The binder covered a surface of strands, loops and neighbouring helix on a HicB-like antitoxin domain-containing protein from Chroococcales. This surface mixed exposed hydrophobic side chains and accessible backbone with several acidic residues.

Target sequence: MPTLPIFFFNMITYIATIHKDKDSDYGVQFYDFPGCISAGESIEEAKMMAKEALIGHINLMVTDGDVIPTPSTLESILKDKDYQDAVAFTTVEISEAILTNENLYVKNM

The starting binder was an antibody Fv: VH: EVQLQQSGAELVRPGALVKLSCKASGFSLTGGQMHWVKQRPEQGLEWIGRITARTGSTIYDPKFQGKASITADTSSNTAYLQLSSLTSEDTAVYYCARRGPKKYFLPLEYWGQGTSVTVSS VL: DIQMTQSPASLSVSVGETVTITCRASENIRFYLAWYQQKQGKSPQLLVYAAFFLADGVPSRFSGSGSGTQYSLKINSLQSEDFGNYYCQHYSFFKRWTFGGGTKLEIK

This is the structural model for those sequences.
């Protein structure tokens, strides 16, 4: 029995797009999660806030029994005109454990 | 409990200057942004601008450039709105409001009680 | 600047009815859309954020929808406490914020 697969959660990677106008903060959006948004005053803060926002959004979806979308590729995202003005992109890695309510079972035991 | 306590009503003359205050309790101003909103009875809500208290960075709606000045004093946990060159168009209720703590994706979750400013000749 | 056009400006309806209020933005606001309720003499209260999500304590008869430039607030089975003014707002931090003109919801 391989013990590494048991202790090693697979990671799923989503892409956050980062947007900015002159004289504004940095906006975070997730193509795969309509309404999952965040912001930061710097790119570094925006990246940090992107992870927090996605985790919270997915937790709510899982609690509500919603289907979690599969990640879109950057190529697919850039075909959408609304995302072509992004000034930066970042990846956000999510453990498969959060997608299957495993955290809920561990806490409730 | 998060609260925004605003200063009392102001009766002022045209051309004068007024400074309104908004004291936060239950959270630190340094953790977010404070926004100011104007409401005339017939015009609805107008966003004035916001300050990031930690840095002092401000953004204003163009209508309020030169009219409004937003500042913050992190040591007293208080934000301020200064209105200059007052006219009858400045007669309104002014609200301070902030996002939920730690989140930029939340809009204005907490609102002060409002300060009435009346500009009369 | 992004303009927010809210409609209707007023509605006269009975308790138990369902209403829809719409908000149109002059450009894509990408779900940075909030709805507020304001009762006479009181501060605005947040109802909906990120176009879809209810603020804490908001009854499930409220729901938000939309994308891009068009968003809606729906109130199912109106209650007497639901009458008042409603405002949409975009809150894109990369744009200056703007409120809609408001909708007065009156009892018929």
């Amino acid at each position: 029995m391989p013990t590494l697969p048991i202790f090693f959660f697979n990671m799923i990677t989503y892409i956050a797009t980062i947007h900015k106008d002159k004289d504004s903060d940095y906006g975070v959006q997730f193509y795969d999660f309509p309404g999952c948004i965040s912001a930061g005053e710097s790119i570094e803060e925006a990246k940090m806030m992107a992870k927090e926002a996605l985790i919270g959004h997915i937790n709510l979806m899982v609690t509500d029994g919603d289907v979690i979308p599969t990640p879109s590729t950057l190529e697919s995202i850039l075909k959408d005109k609304d995302y072509q003005d992004a000034v930066a992109f970042t990846t956000v890695e999510i453990s498969e454990a959060i997608l299957t309510n495993e955290n809920l079972y561990v806490k409730n035991m | 409990e998060v609260q925004l306590q605003q200063s009392g009503a102001e009766l002022v003359r045209p051309g004068a200057l007024v400074k309104l205050s908004c004291k936060a309790s239950g959270f630190s101003l340094t953790g977010g942004q404070m926004h100011w909103v104007k409401q005339r009875p017939e015009q609805g809500l107008e966003w004035i601008g916001r300050i990031t208290a930690r840095t002092g960075s401000t953004i204003y709606d163009p209508k309020f450039q030169g009219k409004a000045s937003i500042t913050a004093d992190t040591s007293s946990n208080t934000a301020y709105l200064q209105l200059s060159s007052l006219t009858s168009e400045d007669t309104a209720v002014y609200y301070c409001a902030r996002r939920g703590p730690k989140k930029y994706f939340l809009p204005l979750e907490y609102w002060g009680q409002g300060t009435s400013v009346t500009v009369s000749s | 600047d992004i303009q927010m056009t809210q409609s209707p400006a007023s509605l006269s309806v009975s308790v138990g009815e369902t209403v829809t209020i719409t908000c149109r933005a002059s450009e894509n606001i990408r779900f940075y859309l909030a709805w507020y309720q304001q009762k006479q003499g009181k501060s605005p209260q947040l109802l909906v954020y990120a176009a879809f999500f209810l603020a804490d304590g908001v009854p499930s008869r409220f729901s938000g929808s939309g994308s891009g430039t068009q968003y809606s607030l729906k109130i199912n089975s109106l209650q007497s406490e639901d009458f008042g003014n409603y405002y949409c707002q975009h809150y894109s931090f990369f744009k200056r914020w703007t409120f809609g003109g408001g909708t007065k919801l009156e009892i018929k």

Numbering runs sequentially along each chain, not by an antibody scheme. Binder residues are labelled heavy-chain or light-chain, and all others belong to the target. Every structure and effect on binding described here came from a computer prediction, not a laboratory measurement. Each variant was made from the template, meaning the best design up to that point.

The first variant combined light-chain A50→W and F93→Y. The alanine had rested against target I37, and the phenylalanine against D25 and A39. The predicted effect on binding was strongly negative, and no reliable complex emerged. Tryptophan may have been too bulky for the space beside I37, although the pairing did not isolate it.

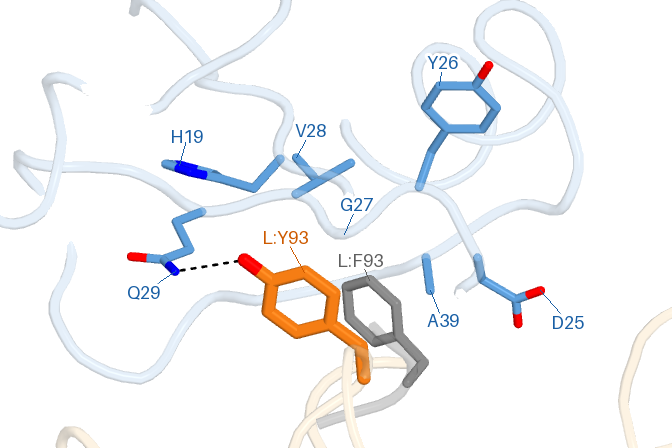
Light-chain F93→Y near target H19, D25 and A39, with the old side chain gray, the new one orange and target residues blue. Throughout, dashed lines are the polar contacts of just the one model drawn; a bond that most other predictions lack is treated as absent in the text.

Heavy-chain R50→W and F105→Y came with light-chain R30→G. The heavy-chain arginine had formed a salt bridge with target D25, and the phenylalanine had touched I37. The light-chain arginine had bonded to H19, Q29, D85 and the D82 backbone. With these mutations, the binder was expected to be a far looser partner. Its position became uncertain, plausibly because two arginines that complemented acidic residues went at once.

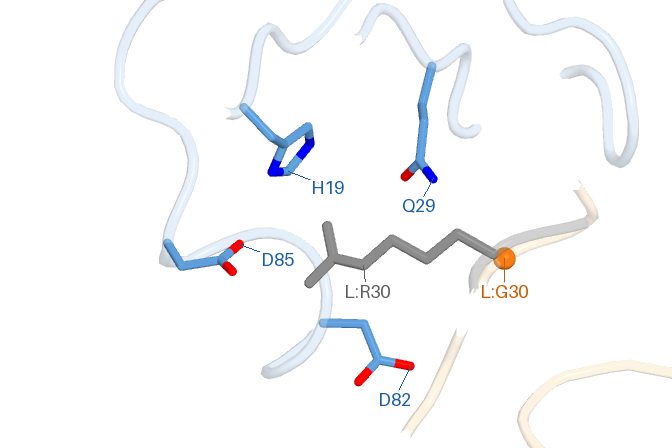
Light-chain R30→G, laid onto the template's pose, with target H19, Q29, D82 and D85.

Heavy-chain Y104→A was joined by light-chain F93→Q and F94→Q. The tyrosine had lain against target A39, E45 and M49 and hydrogen-bonded to E45, while the phenylalanines had covered D25, A39 and K20. All told, this variant was predicted to bind much more weakly. It found no dependable placement, and the loss of three aromatic rings probably left too little surface to bury.

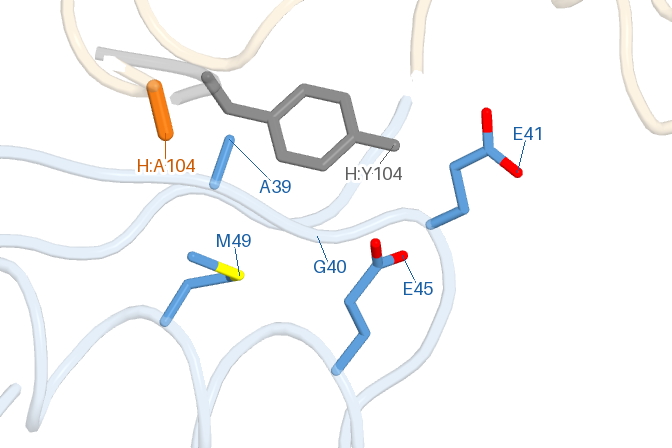
Heavy-chain Y104→A, laid onto the template's pose, with target A39, E45 and M49.

Heavy-chain Y104→I changed the same tyrosine, alongside light-chain F31→P, where the ring had covered target P34 and G35. Together they lowered computed affinity sharply, leaving no trustworthy structure. Isoleucine could not supply the hydroxyl bond, and proline may have distorted the first light-chain binding loop.

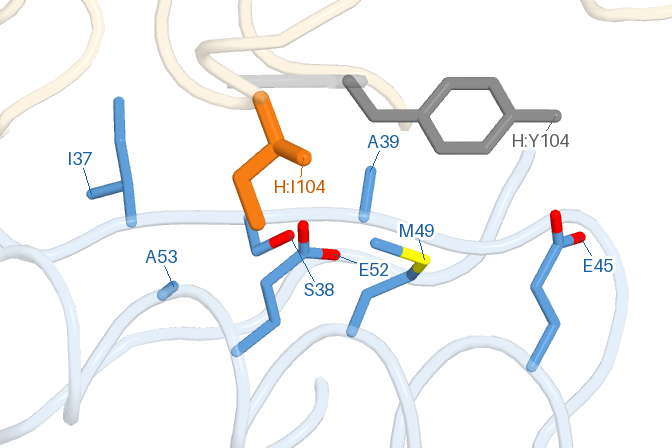
Heavy-chain Y104→I, laid onto the template's pose, with target A39, E45, M49 and E52.

Heavy-chain K103→I was combined with light-chain F52→S and F93→Y. The lysine had made no lasting contact, light-chain F52 had touched target G35, and light-chain F93 had touched D25 and A39. Carrying these mutations, the binder was predicted to be stronger, and it became the template.

Neither the isoleucine nor the serine held a steady contact, but the tyrosine spread over H19, D25, Y26 and G27 and formed a backbone-to-backbone hydrogen bond with D25. Light-chain F31 reached I37 as light-chain Y91 left it, and the hydrogen bonds from heavy-chain Q33 to D25 and light-chain R30 to H19 disappeared. The tyrosine's broader fit was a plausible, unproven source of the gain. Its presence here also cast suspicion on light-chain A50→W in the first variant.

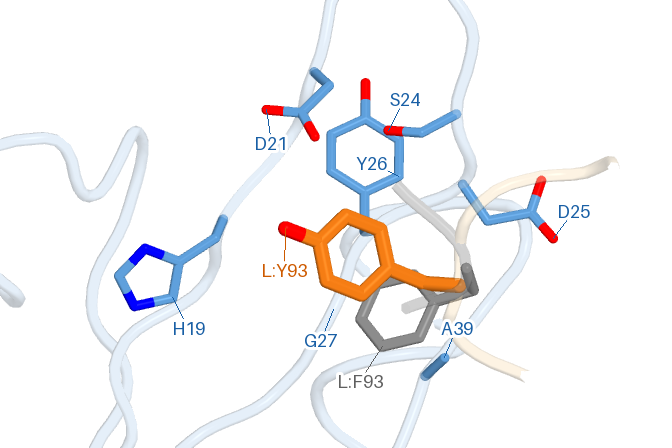
Light-chain F93→Y with target H19, D25, Y26 and G27.

Light-chain Y32→W and F53→L followed. The tyrosine had hydrogen-bonded to the backbone of target V28 and S38 while leaning on I37, and the phenylalanine had met H57 and L60 on a helix. The modelled effect on binding was heavily negative, with no credible bound arrangement. Tryptophan lacked the hydroxyl that probably tied the binder to these strands, and leucine may have covered the helix less well.

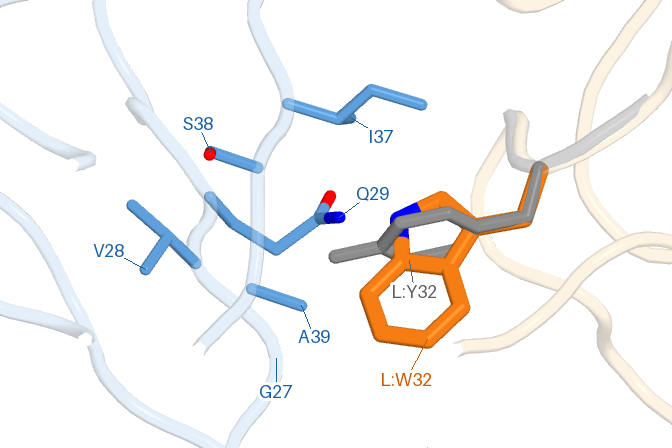
Light-chain Y32→W, laid onto the template's pose, with target V28, I37 and S38.

Light-chain F53→M and Y93→W replaced the ring on target H57 and L60 and the ring on H19, D25, Y26 and G27. So altered, the binder was predicted to be a looser partner. Methionine kept only L60. Tryptophan retained H19, G27 and the backbone bond to D25 but no longer nestled against D25 or Y26. Although light-chain R30 regained its bond to H19, thinner packing at either mutated site could have accounted for the decline.

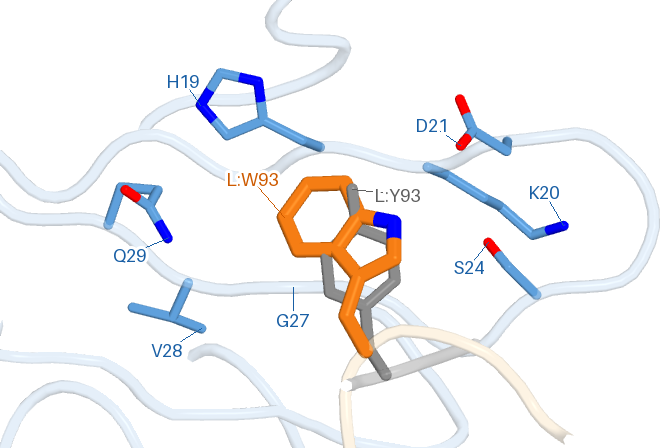
Light-chain Y93→W with target H19, K20 and G27.

Heavy-chain F105→L was paired with light-chain K95→S. In this template the phenylalanine lay against target S38, and the lysine only grazed D23 and S24. Overall, the variant bound far more weakly in the prediction. Leucine touched I37, serine made no steady contact, and the binder shifted, with light-chain Y93 losing its packing against D25 and Y26. That displacement may have mattered more than either local change.

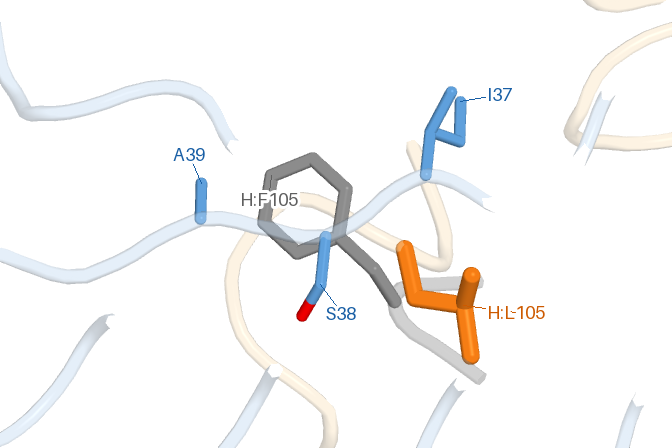
Heavy-chain F105→L with target I37, S38 and A39.

Light-chain Y32→D and F94→K put charges in place of the tyrosine on target V28, I37 and S38 and a phenylalanine that brushed D21 and S24. The pair cut predicted affinity severely, and the complex could not be modelled with confidence. Aspartate was probably too short to reach the backbone partners and poorly suited to hydrophobic I37.

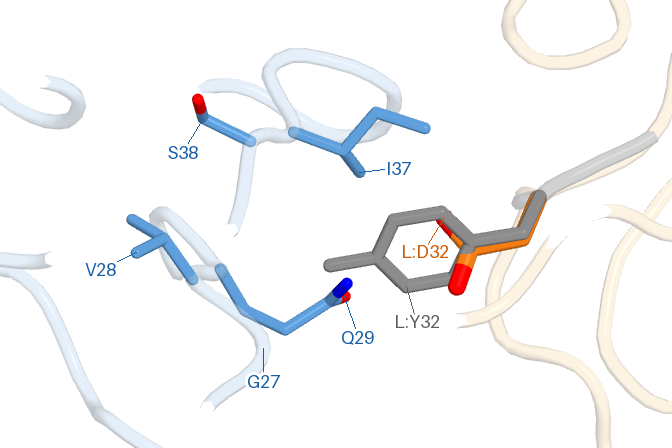
Light-chain Y32→D, laid onto the template's pose, with target V28, I37 and S38.

Heavy-chain A53→P and light-chain R96→P altered two loop residues that had no persistent contact with the target. With both prolines, the design was computed to be a stronger binder, and it became the template. Neither proline engaged the target, but heavy-chain Q33 and T52 gained hydrogen bonds to E41, the threonine also packing against it. Proline restricts the backbone, so one or both may have held their loops in a more suitable shape.

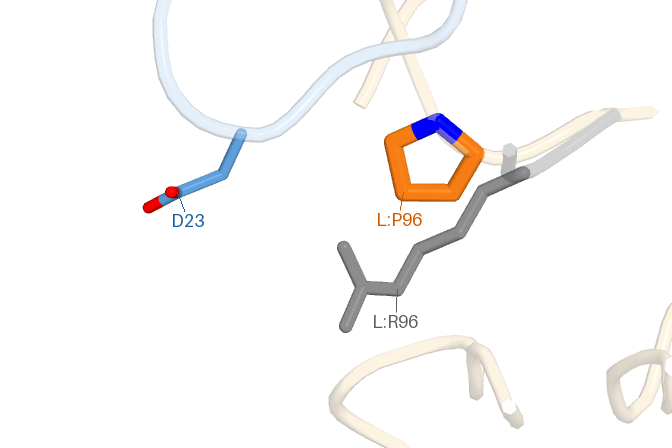
Light-chain R96→P with target D23.

Heavy-chain R50→H and F105→H changed the arginine paired with target D25 and a phenylalanine that by now had no steady contact. The predicted effect on binding was strongly negative. Neither histidine held on to the target, and heavy-chain Y104 lost its backbone hydrogen bond to S38. Light-chain K95 picked up a salt bridge to D25, evidently without compensating. Histidine, shorter and mostly uncharged, was probably a poor substitute for the arginine.

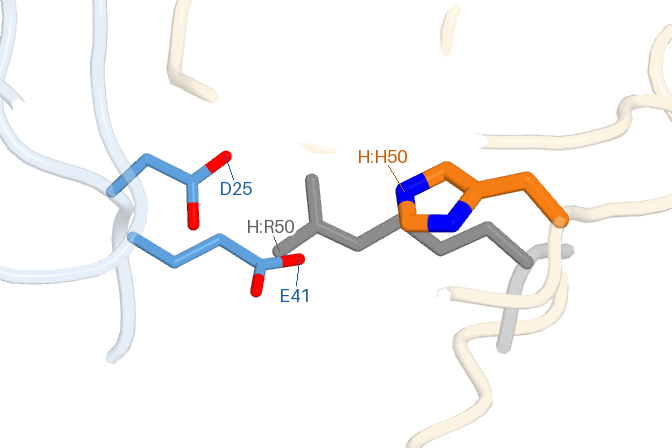
Heavy-chain R50→H with target D25 and E41.

Heavy-chain Y104→K was tried with light-chain F31→K. The tyrosine now sat against target E52 and A53, with its backbone bond to S38, and the phenylalanine covered P34, G35 and I37. With both lysines built in, the binder was expected to be a much looser partner. No convincing pose remained, suggesting that flexible, charged chains could not replace one or both flat rings, even with acidic E52 nearby.

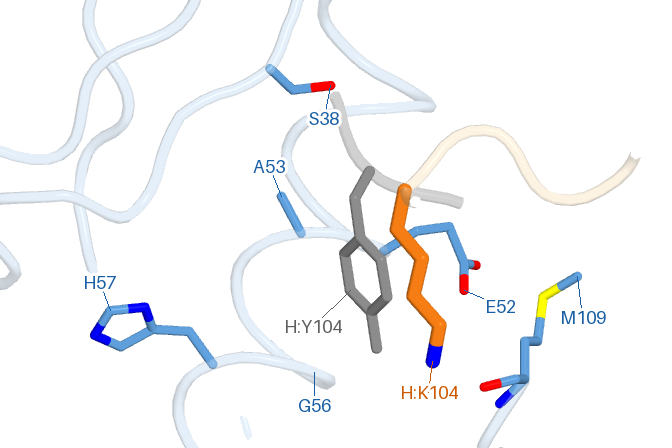
Heavy-chain Y104→K, laid onto the template's pose, with target S38, E52 and A53.

Another variant joined heavy-chain Y104→K to heavy-chain F105→I, replacing the tyrosine on target S38, E52 and A53 and its unengaged neighbour. Taken together, they gave far weaker modelled binding and no reliable placement. The lysine, shared with the preceding variant, was the likelier cause.

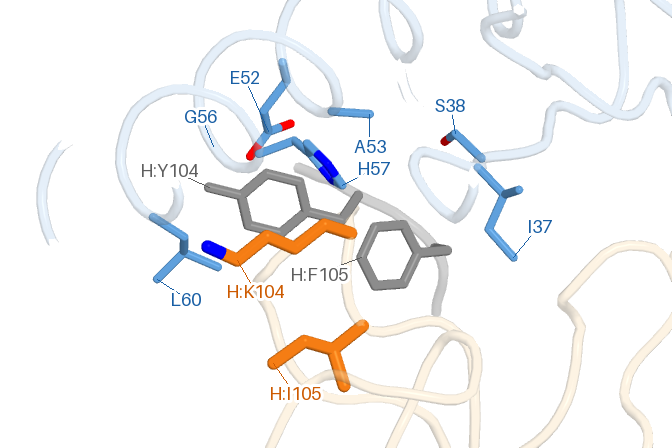
Heavy-chain Y104→K and F105→I with target I37, S38, E52 and A53.

Heavy-chain K102→Y accompanied light-chain Y32→W. The lysine had lacked a steady partner, whereas the tyrosine had bonded to the target V28 and S38 backbone and pressed against I37 and S38. These mutations lowered predicted affinity greatly.

The new heavy-chain tyrosine only skimmed E52. Tryptophan lay against I37, S38 and A39 but made neither backbone bond. Heavy-chain Y104 lost its hold on S38 and E52, and light-chain R30 exchanged its backbone bond to Q29 for another hydrogen bond to that residue. Both variants with this tryptophan had fared badly, suggesting that aromatic bulk could not stand in for the hydroxyl.

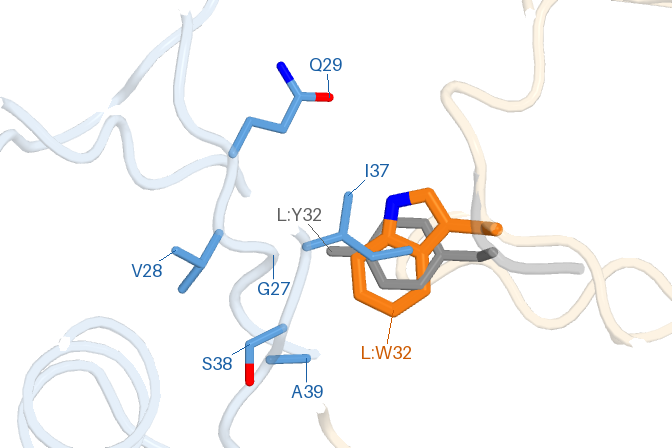
Light-chain Y32→W with target V28, I37, S38 and A39.

Heavy-chain R50→M and light-chain A50→P replaced the arginine bridging to target D25 and the alanine beside I37. Carrying them, the binder was predicted to be far weaker than the template, and its docking was unresolved. Methionine could not form the salt bridge, and proline may have bent the loop next to I37.

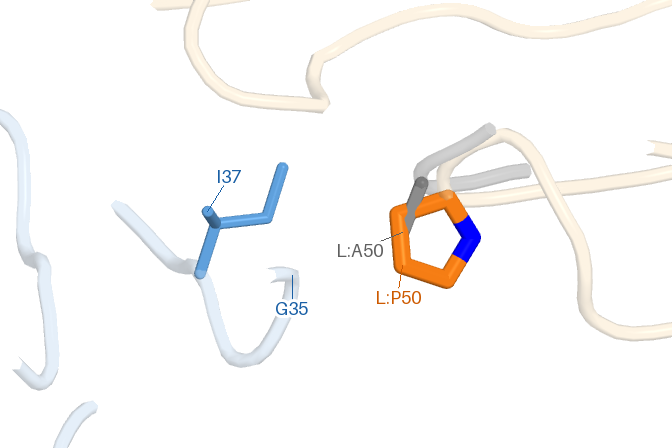
Light-chain A50→P, laid onto the template's pose, with target G35 and I37.

Heavy-chain Y104→R and light-chain Y32→K exchanged two tyrosines that had converged on target S38, the former also touching E52 and A53 and the latter V28 and I37. The computed effect on binding was severely negative, with no well-defined complex. Positive charges were probably costly to bury against this largely uncharged stretch of strand.

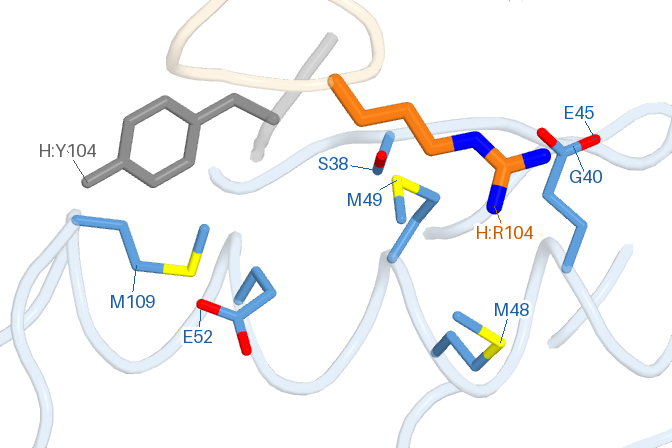
Heavy-chain Y104→R, laid onto the template's pose, with target S38, E45, M49 and E52.

Heavy-chain F105→I was combined with light-chain R30→Q. The phenylalanine had no stable contact, while the arginine had lain against target Q29 and made backbone-mediated bonds with Q29 and D82. With these mutations, the binder was predicted to be a tighter partner, and it became the template.

Glutamine hydrogen-bonded to Q29, and isoleucine had no steady partner, so the contacts did not readily explain the gain. The tolerance of isoleucine here did strengthen the case against heavy-chain Y104→K in their earlier pairing.

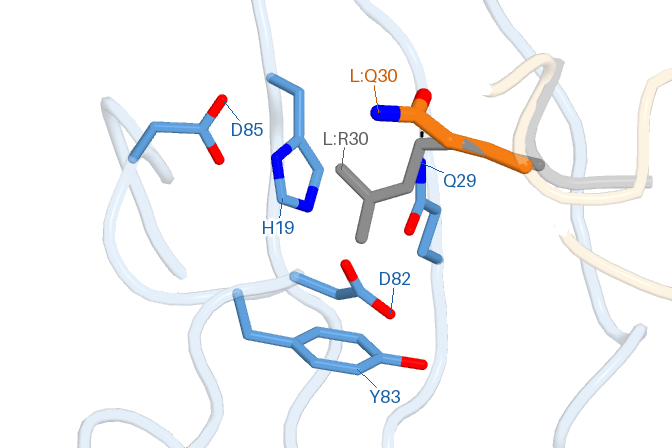
Light-chain R30→Q with target H19, Q29 and D82.

Heavy-chain L106→V and light-chain F94→L shortened a leucine resting on target S38 and A39 and a phenylalanine touching D21. All told, the variant was predicted to bind more weakly. The new leucine kept D21, but valine lost contact with the strand. Heavy-chain I103 left M49, and heavy-chain Y104 moved from E52 and A53 to A39, with hydrogen bonds to E41 and E45. Valine may have been too short to seat this loop, and the added bonds apparently did not make up for it.

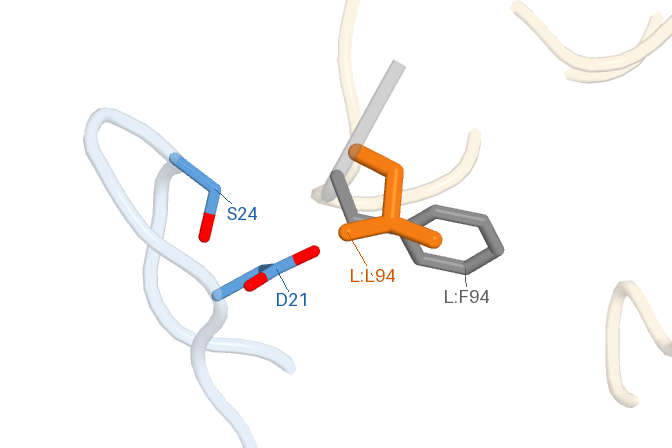
Light-chain F94→L with target D21 and S24.

The best design overall carried heavy-chain A53→P, K103→I and F105→I with light-chain R30→Q, F52→S, F93→Y and R96→P. It was predicted to bind far better than the starting Fv, through a confidently modelled interface.

Its sequence was: VH: EVQLQQSGAELVRPGALVKLSCKASGFSLTGGQMHWVKQRPEQGLEWIGRITPRTGSTIYDPKFQGKASITADTSSNTAYLQLSSLTSEDTAVYYCARRGPKIYILPLEYWGQGTSVTVSS VL: DIQMTQSPASLSVSVGETVTITCRASENIQFYLAWYQQKQGKSPQLLVYAASFLADGVPSRFSGSGSGTQYSLKINSLQSEDFGNYYCQHYSYFKPWTFGGGTKLEIK

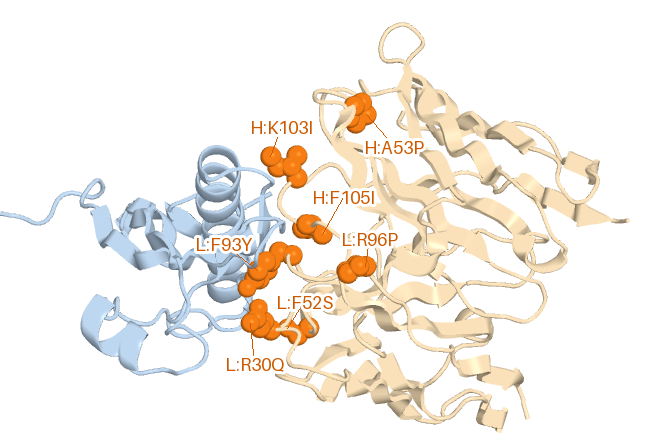
The whole final complex, with the target pale blue, the binder pale orange and side chains that differ from the start as orange spheres.

The predictions favored a binder that surrounded target I37 with hydrophobic groups and hydrogen-bonded to the nearby backbone. Light-chain Y32 did both, supported by aromatic light-chain F31 and Y91 and small light-chain A50. Heavy-chain Y104 linked S38 to E52 and A53, heavy-chain L106 had the reach to cover S38 and A39, and hydrophobic heavy-chain I103 met M48 and M49. Around this centre, the preferred arrangement had light-chain Y93 along D25 to G27, light-chain F53 against H57 and L60, and positively charged heavy-chain R50 at D25. Neutral polar side chains served elsewhere, with heavy-chain Q33 and T52 at E41 and light-chain Q30 at Q29.

Because mutations always came in groups, individual preferences remained inferences. The predictions disfavored every variant that replaced light-chain Y32, heavy-chain Y104 or heavy-chain R50, or that put a charge in place of a contacting ring. Proline accompanied a gain at the non-contacting heavy-chain 53 and light-chain 96, but large losses at light-chain 31 and 50, which lay directly against the target.